# Side-chain preferences of a minibinder for a Desulfovibrio DUF6573 family protein

The target was a DUF6573 family protein from Desulfovibrio.

Target sequence: MKDEQFEYIHVYSRRKALEDGVLVDVSEQARQTGFKVPVAVSQALYAGYIAPDEELLKDGQSVEGRLHDLLTMVQAAAVKRWDGSRVEFDCIFLMRPRIIEKVRCVATIGPGDNGEAVLTVFMPLDE

Starting minibinder sequence: ETEEKKTIVEVPMDGDELSDEQFIELAEKMREEYKKVKKEYGDRFNGTYNVPSFDSKKKYPGITLTFKPKKDKNGKPYLEVEIIFKIKKQ

The two are predicted to dock like this:
Amino acid sequence: MKDEQFEYIHVYSRRKALEDGVLVDVSEQARQTGFKVPVAVSQALYAGYIAPDEELLKDGQSVEGRLHDLLTMVQAAAVKRWDGSRVEFDCIFLMRPRIIEKVRCVATIGPGDNGEAVLTVFMPLDE
Amino acid sequence: ETEEKKTIVEVPMDGDELSDEQFIELAEKMREEYKKVKKEYGDRFNGTYNVPSFDSKKKYPGITLTFKPKKDKNGKPYLEVEIIFKIKKQ
């Protein structure tokens, strides 16, 4: 019986969130955009707005293009409104011909699993 | 090696902003230019983009957009969007 209560104390790590698909790693493209830390996007933001459906792909939109726009908006917002760990901003996505969605996004920087600085981008409802 | 194809689209503005309908008009014009380039160049063109909130310049893979707010001869504001498509040489 000896340690059952404290053996079940366990922290939900960033690695586990990435493995579960709760976070999507976008660090490769973020580095190309100029970020110097690992970057992840919440699954809801990614699936809802970053990954375009087939019709939008035929119109020339792409994961790469939408991520670029999101990430550059993080950079612009951080220059003006960063409070040390968090910034909020709006990003615009064309979801279908003639449908524009303005999406409220949040970017936070904090410690990763090993104490390194990591950036996460999500929507307020993902919090 | 690549070459560049440049085109320009214009949409009216409300002062220093685009209304939703003006954004849709811009998106439709950009979509038509994208389709022309994709049809003309096929696999030599693999650029992608998004229709963003506009800044002075946006660099996507294979496509560069430059946004220039302007006024016509009657003082009416409009947005000039220069689109540069990168095309692989044969």
């Amino acid at each position: 019986m000896k340690d059952e209560q404290f053996e079940y104390i366990h922290v939900y790590s960033r690695r586990k969130a990435l493995e579960d698909g709760v976070l999507v790693d976008v660090s490769e493209q973020a580095r190309q955009t100029g970020f110097k830390v690992p970057v992840a996007v919440s699954q809801a933001l990614y699936a809802g707005y970053i990954a375009p459906d087939e019709e939008l792909l035929k119109d020339g939109q792409s994961v790469e293009g939408r991520l670029h726009d999101l990430l550059t908006m993080v950079q612009a917002a951080a220059v003006k409104r960063w409070d040390g760990s968090r910034v909020e901003f709006d990003c615009i996505f064309l979801m279908r011909p003639r449908i524009i969605e303005k999406v409220r996004c949040v970017a936070t920087i904090g410690p990763g699993d090993n104490g390194e600085a990591v950036l996460t981008v999500f929507m307020p409802l993902d919090e | 090696e690549t070459e560049e194809k440049k085109t320009i689209v214009e949409v009216p503005m409300d002062g220093d902003e685009l209304s939703d309908e003006q954004f849709i008009e811009l998106a439709e014009k950009m979509r038509e230019e994208y389709k022309k380039v994709k049809k003309e160049y096929g696999d030599r063109f693999n650029g992608t983009y998004n229709v963003p909130s506009f800044d002075s310049k946006k660099k996507y893979p294979g496509i560069t957009l430059t946004f220039k707010p302007k006024k016509d001869k009657n003082g009416k504001p409009y947005l000039e969007v220069e689109i540069i498509f990168k095309i692989k040489k044969q």

All structures and changes in binding described here were computed, and none was measured.

## The first helix and the interface loop

The first candidate took on I24Q/R31N/N50E, and its engagement with the target was predicted to be severely impaired. In the parent, initially the starting design, I24 lay against target R98 and I100, R31 formed a salt bridge with target D59, and N50 hydrogen-bonded to target D69 and the I92 backbone. The candidate could not be placed reliably. A glutamate near target D69 may have been repelled, but no edit was isolated.

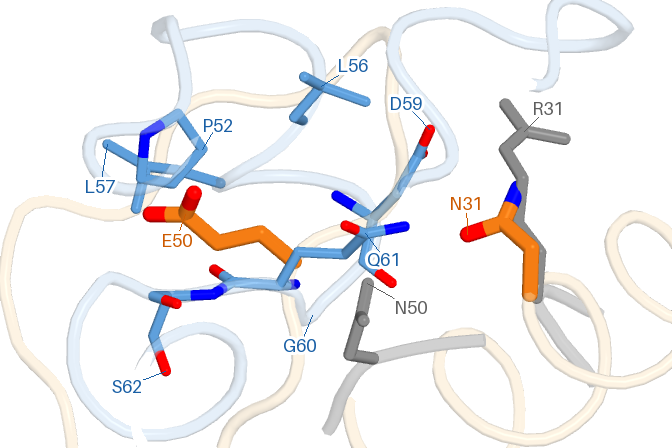
N50E and R31N overlaid on the parent's pose near target D59, G60, Q61 and S62, with old side chains gray, new ones orange and target residues blue. The close-ups each come from a single predicted structure, whose polar contacts are dashed; the description keeps to bonds found in a majority of the models.

The Y49K edit greatly compromised predicted affinity. The parent's loop tyrosine rested on target G60 and hydrogen-bonded to the backbone of target D59 and G60. No dependable complex emerged with lysine, which has the same backbone groups, suggesting that the tyrosine side chain helped seat the loop.

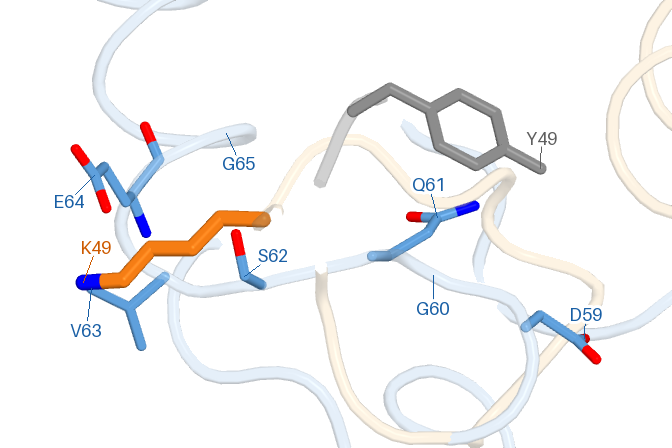
Y49K overlaid on the parent's pose, beside target residues D59 to G65.

The A27L/N50E/K59S candidate looked like a far worse binder than the parent in the predictions. Binder A27 had only grazed target L94, while the backbone of binder K59 bonded to target H68. No binding mode could be assigned, although the recurrence of N50E again cast suspicion on an acid beside target D69.

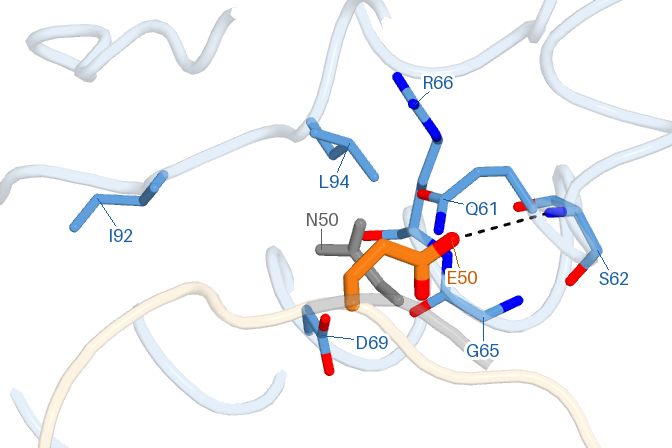
N50E among target G65, R66, D69, I92 and L94.

With A27Y/Y34N/N50F, engagement was expected to be impaired. The edits enlarged binder position 27 near target L94, removed the ring that covered target D59 and G60, and replaced the amide that bonded to target D69. The candidate's placement was uncertain, and these effects could not be separated.

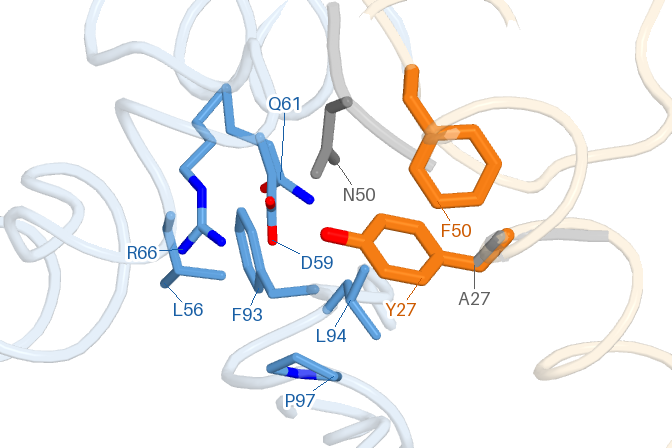
N50F and A27Y overlaid on the parent's pose, near target Q61, R66, F93 and L94.

The R31S/P61K edits boosted predicted affinity, and this candidate became the parent. Binder S31 replaced the salt bridge to target D59 with a hydrogen bond, while binder K61 gave up the proline's contact with target E64. Binder K35 now lay against target D59, D20 reached target I100, and Y49 gained a backbone bond to target S62, although V51 lost its packing on target L94. The shorter residue at 31 may have let the helix settle more favorably.

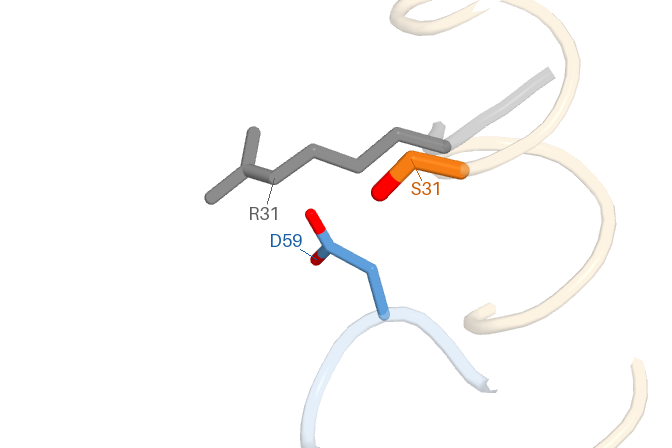
R31S beside target D59.

The F23W/K35T candidate was modelled as a much poorer binder than its parent. Binder F23 had nestled against target I92 and I100, and K35 had paired with target D59. With no trustworthy pose, crowding by the larger indole and loss of the salt bridge both remained possible causes.

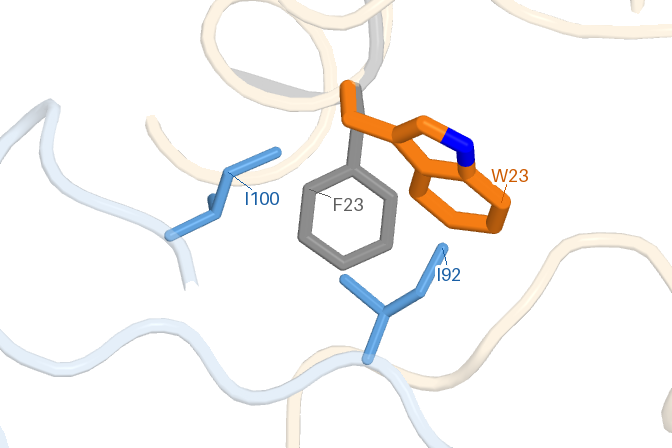
F23W overlaid on the parent's pose, with target I92 and I100.

When the binder took on S31V/Y34R, its computed engagement was impaired. Valine lacked the hydroxyl that had bonded to target D59 and merely brushed target L94. Arginine still covered target D59 and G60, but binder K35 lost its hold on D59, and binder Y49 its bond to target S62. A weakened polar network around the aspartate was a plausible explanation.

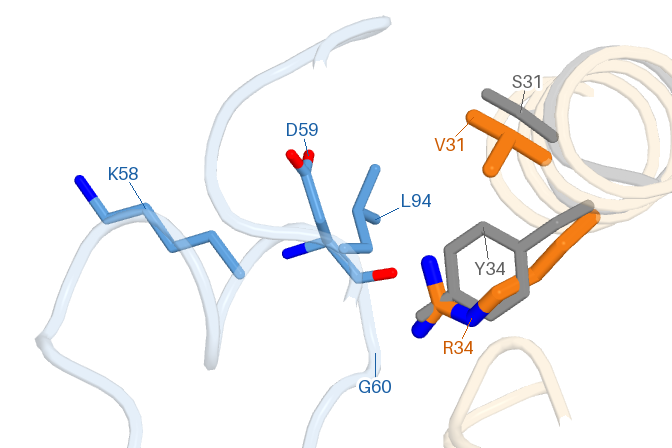
Y34R and S31V with target K58, D59, G60 and L94, the parent overlaid on the candidate's pose.

The E21R edit sharply reduced predicted affinity. Binder E21 had formed a salt bridge with target R98, so the edit put like charges where opposite ones had met. Repulsion was the natural inference, though the complex was too uncertain to show it.

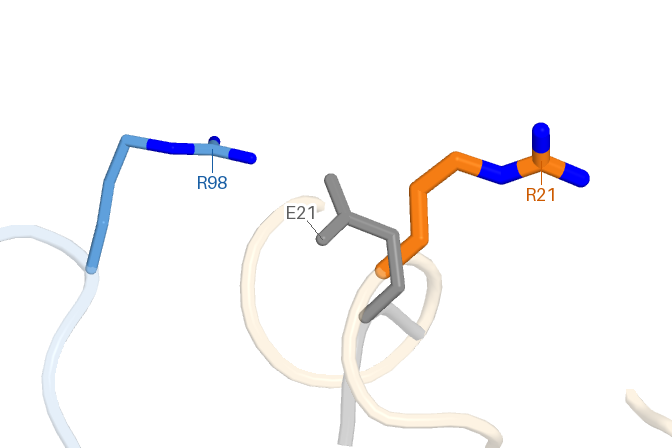
E21R overlaid on the parent's pose, beside target R98.

## Contacts around target D69, M73 and L94

The I8T/P52S/S53M candidate looked like a better binder in the predictions and was carried forward. Binder P52 had scarcely reached target D69, whereas serine hydrogen-bonded to it. Binder M53 kept the contact with target M73, offering it a larger nonpolar surface, but lost the bond that S53 had made to the target's I92 backbone. Binder position 8 made no lasting contact in either form, so the loop edits seemed the likelier contributors.

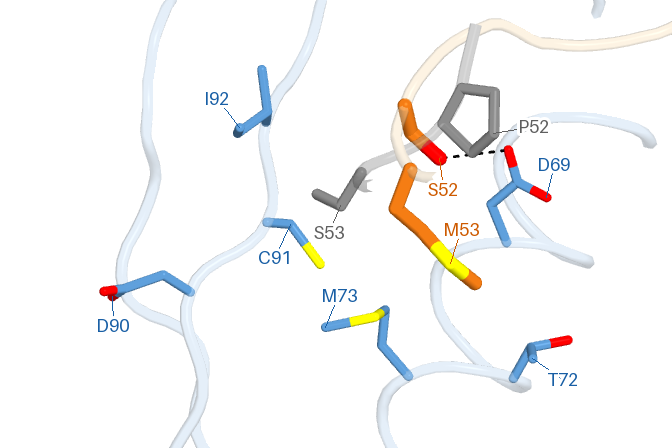
S53M and P52S near target D69, M73, C91 and I92.

With A27Y alone, engagement was predicted to be enhanced, and the tyrosine was kept. Its ring packed against target L94, which alanine had hardly reached. Binder Y34 also gained contact with target K58, Y49 a backbone bond to target Q61, and N50 a bond to the target's I92 backbone, while binder D20, K35 and T48 lost some packing. Filling the space beside the leucine probably helped, and the earlier loss with A27Y/Y34N/N50F may have reflected the accompanying edits or the different parent.

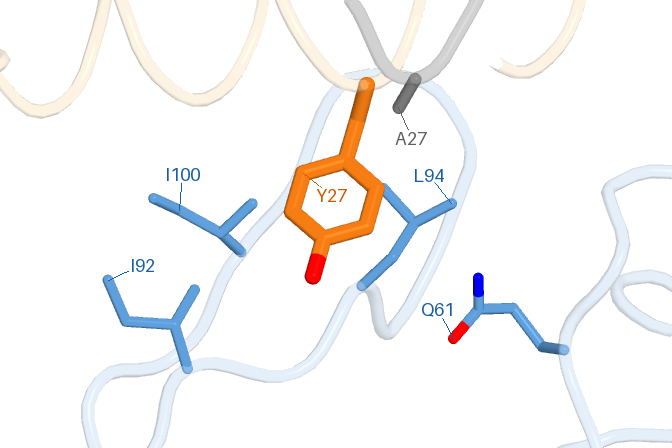
A27Y with target Q61, I92, L94 and I100.

## Contacts along target K58 to D69 and at R98

The T48R/V51L/Y60T edits severely compromised modelled affinity. Binder T48 had hydrogen-bonded to target S62 and the G60 backbone, whereas arginine only leaned on them. Threonine at binder position 60 lost the tyrosine's contacts with target H68 and D69, and binder position 51 remained marginal. New packing by binder S52 and M53 apparently could not offset the lost hydrogen bonds and aromatic surface.

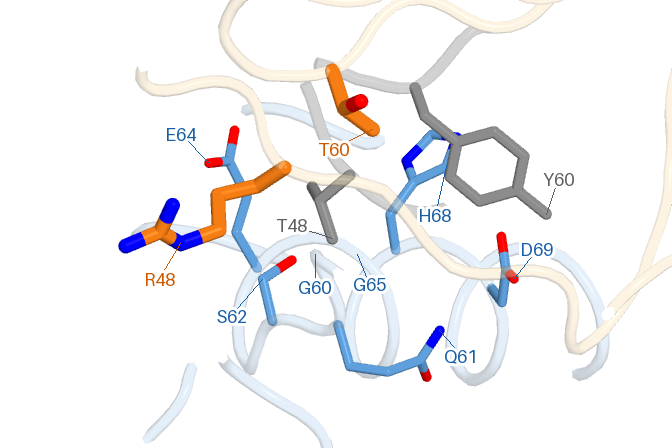
T48R and Y60T with target G60, S62, H68 and D69.

The E21R/E28D/Y34L candidate was predicted to be a far weaker binder than the parent. Binder position 21 lost its salt bridge to target R98, and the shorter D28 kept its own bridge but no longer packed against that arginine. Binder L34 touched only target G60, where tyrosine had spanned K58 to G60. Since E21R had been damaging alone, the cost of the other edits was unclear.

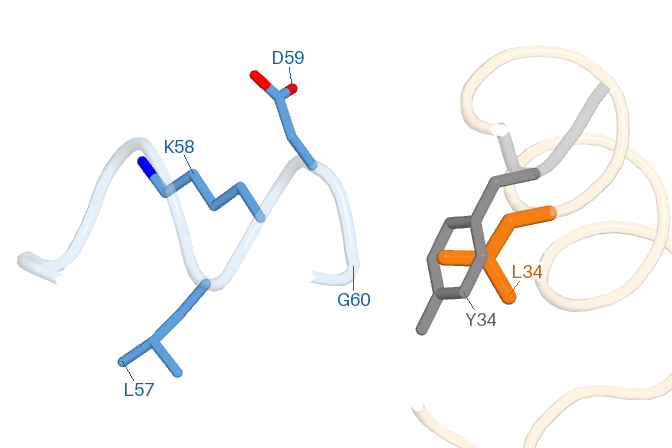
Y34L beside target L57, K58, D59 and G60.

Once the binder carried D20E/Y60R, engagement was expected to be greatly impaired. Binder E20 packed against target I100, while R60 stayed on target H68 and formed a salt bridge with target D69. These seemingly reasonable contacts did not explain the size of the loss.

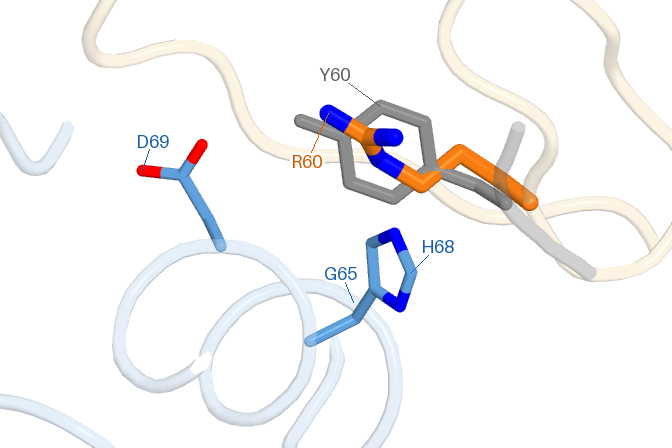
Y60R with target G65, H68 and D69.

The V9I/K58Y/K76N edits raised predicted affinity, and all were retained in the new parent. Binder position 58 exchanged a salt bridge with target D69 for aromatic packing on target H68. Binder Y60 gave up its bond to target D69, bonded to target Q29 and lay against target E64 and G65, while binder K59 lost its backbone bond to target H68. Binder positions 9 and 76 had no persistent target contact, so the arrangement of the tyrosines was the likeliest, though unproven, source of the gain.

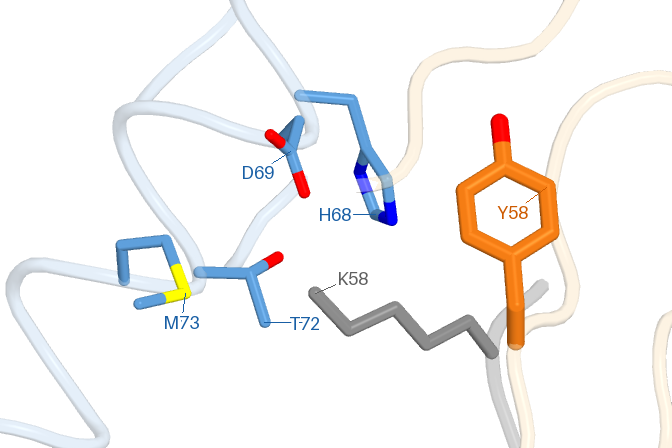
Binder K58Y with target H68, D69, T72 and M73.

The Y27A/Y34R/Y58K candidate looked like a much worse binder in the computed comparison. Binder A27 still touched target L94, K58 recovered the salt bridge with target D69, and R34 no longer reached the target's K58. Binder S31 and K35 also lost interactions with target D59. Removing three aromatic rings probably left a less complementary surface, though their separate shares were unknown.

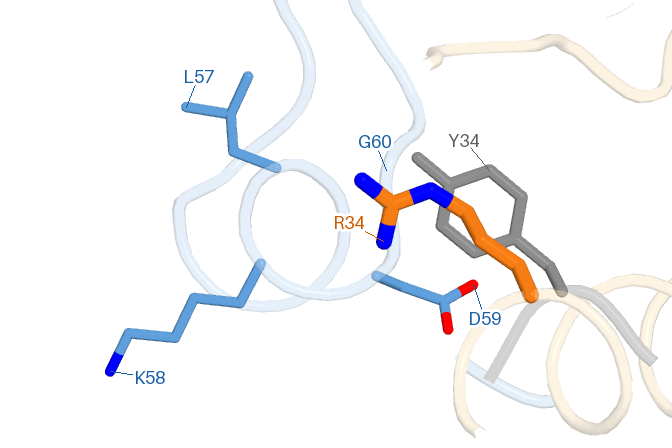
Y34R beside target L57, K58, D59 and G60.

With Y27K/Y49A/Y58W, predicted engagement was heavily impaired. The edits put a charge where the binder had met nonpolar target L94, removed the ring lying on target G60, and enlarged the one on target H68. No credible pose was obtained, but the result agreed with Y49K in suggesting a need for the loop tyrosine.

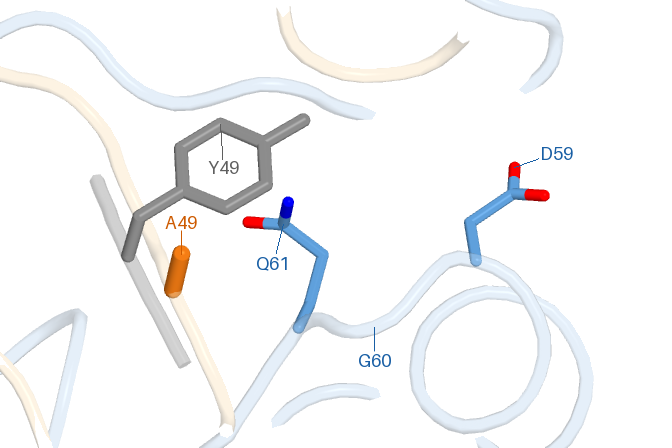
Y49A near target D59, G60 and Q61.

The S31V/Y34F edits compromised computed affinity. Each removed a hydroxyl, yet binder F34 preserved the packing across target K58, D59 and G60, whereas V31 touched target D59 without hydrogen-bonding to it. This pointed toward position 31, although binder Y58 also left target H68, and Y60 lost target Q29 and E64.

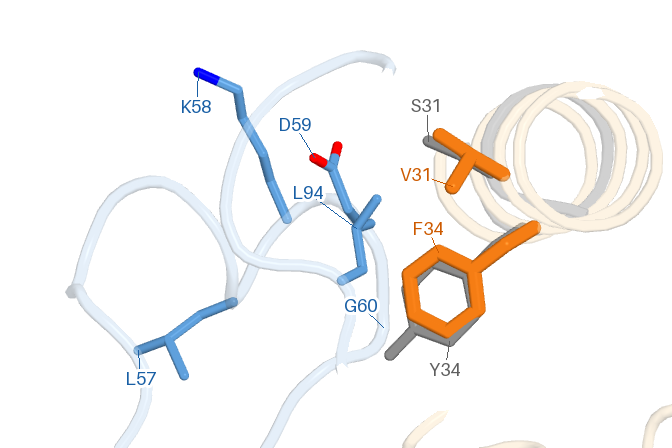
Y34F and S31V with target K58, D59, G60 and L94.

The D20E/E28W/K61H candidate was modelled as a worse binder than the parent. Binder W28 lay against target R98 but could not reproduce the glutamate's salt bridge. Binder E20 gained packing on target I100, H61 made no stable contact, and N50 lost its packing on target F93. The missing charge pair offered the simplest interpretation.

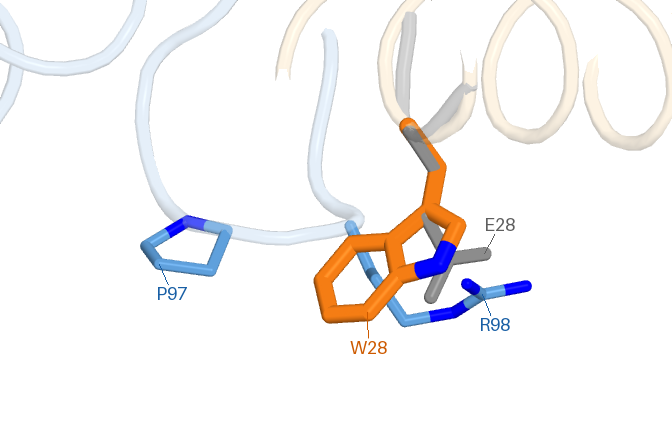
E28W beside target P97 and R98.

When the binder took on S31G, its engagement was predicted to be impaired. Glycine lost the hydrogen bond to target D59 and nearly all contact with it, and binder Y60 lost its bond to target Q29. Glycine can also destabilize a helix, but the absent hydroxyl was a feature shared with both S31V candidates.

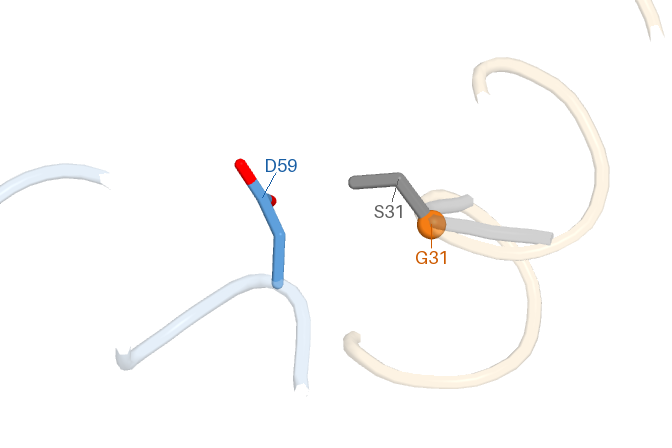
S31G beside target D59.

## The interface as a whole

The best design came from the V9I/K58Y/K76N candidate and was predicted to bind far better than the starting design. Altogether it carried I8T/V9I/A27Y/R31S/P52S/S53M/K58Y/P61K/K76N.

Final sequence: ETEEKKTTIEVPMDGDELSDEQFIELYEKMSEEYKKVKKEYGDRFNGTYNVSMFDSKYKYKGITLTFKPKKDKNGNPYLEVEIIFKIKKQ

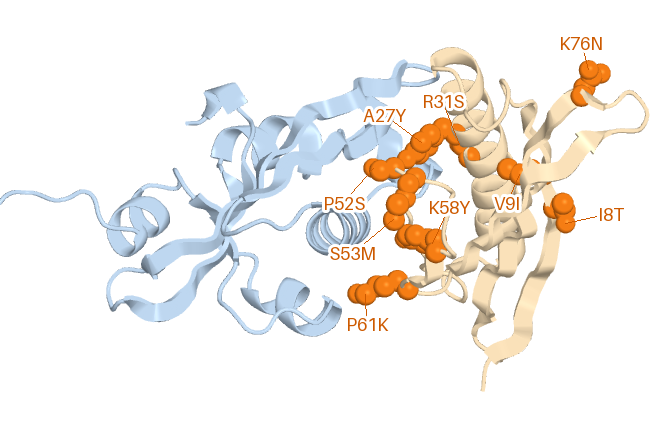
The final complex, with the target pale blue, the binder pale orange and side chains that differ from the start shown as orange spheres.

On the binder's first helix, the predictions favored nonpolar and aromatic side chains, F23, I24 and Y27, over target I92, L94 and I100, with glutamates at 21 and 28 near target R98. Binder E21 was not among the final contacts, but reversing its charge had been costly. Around target D59 and G60, they favored a small hydrogen-bond donor at binder position 31, an aromatic ring at 34 and lysine at 35.

In the binder's loop, the favored T48 and Y49 bonded along target D59 to S62, the small polar N50 and S52 engaged target D69 and the I92 backbone, and M53 covered target M73 and A76. Tyrosines at binder positions 58 and 60 lay against target H68, and candidates with basic residues there fared worse despite salt bridges to target D69.

Single edits gave the clearest guidance, favoring tyrosine over alanine at binder position 27 and disfavoring arginine at 21, glycine at 31 and lysine at 49. More tentatively, because the edits came in groups, the predictions argued against valine at 31, glutamate or phenylalanine at 50, and loss of the acid at 28 or the rings at 34 and 60.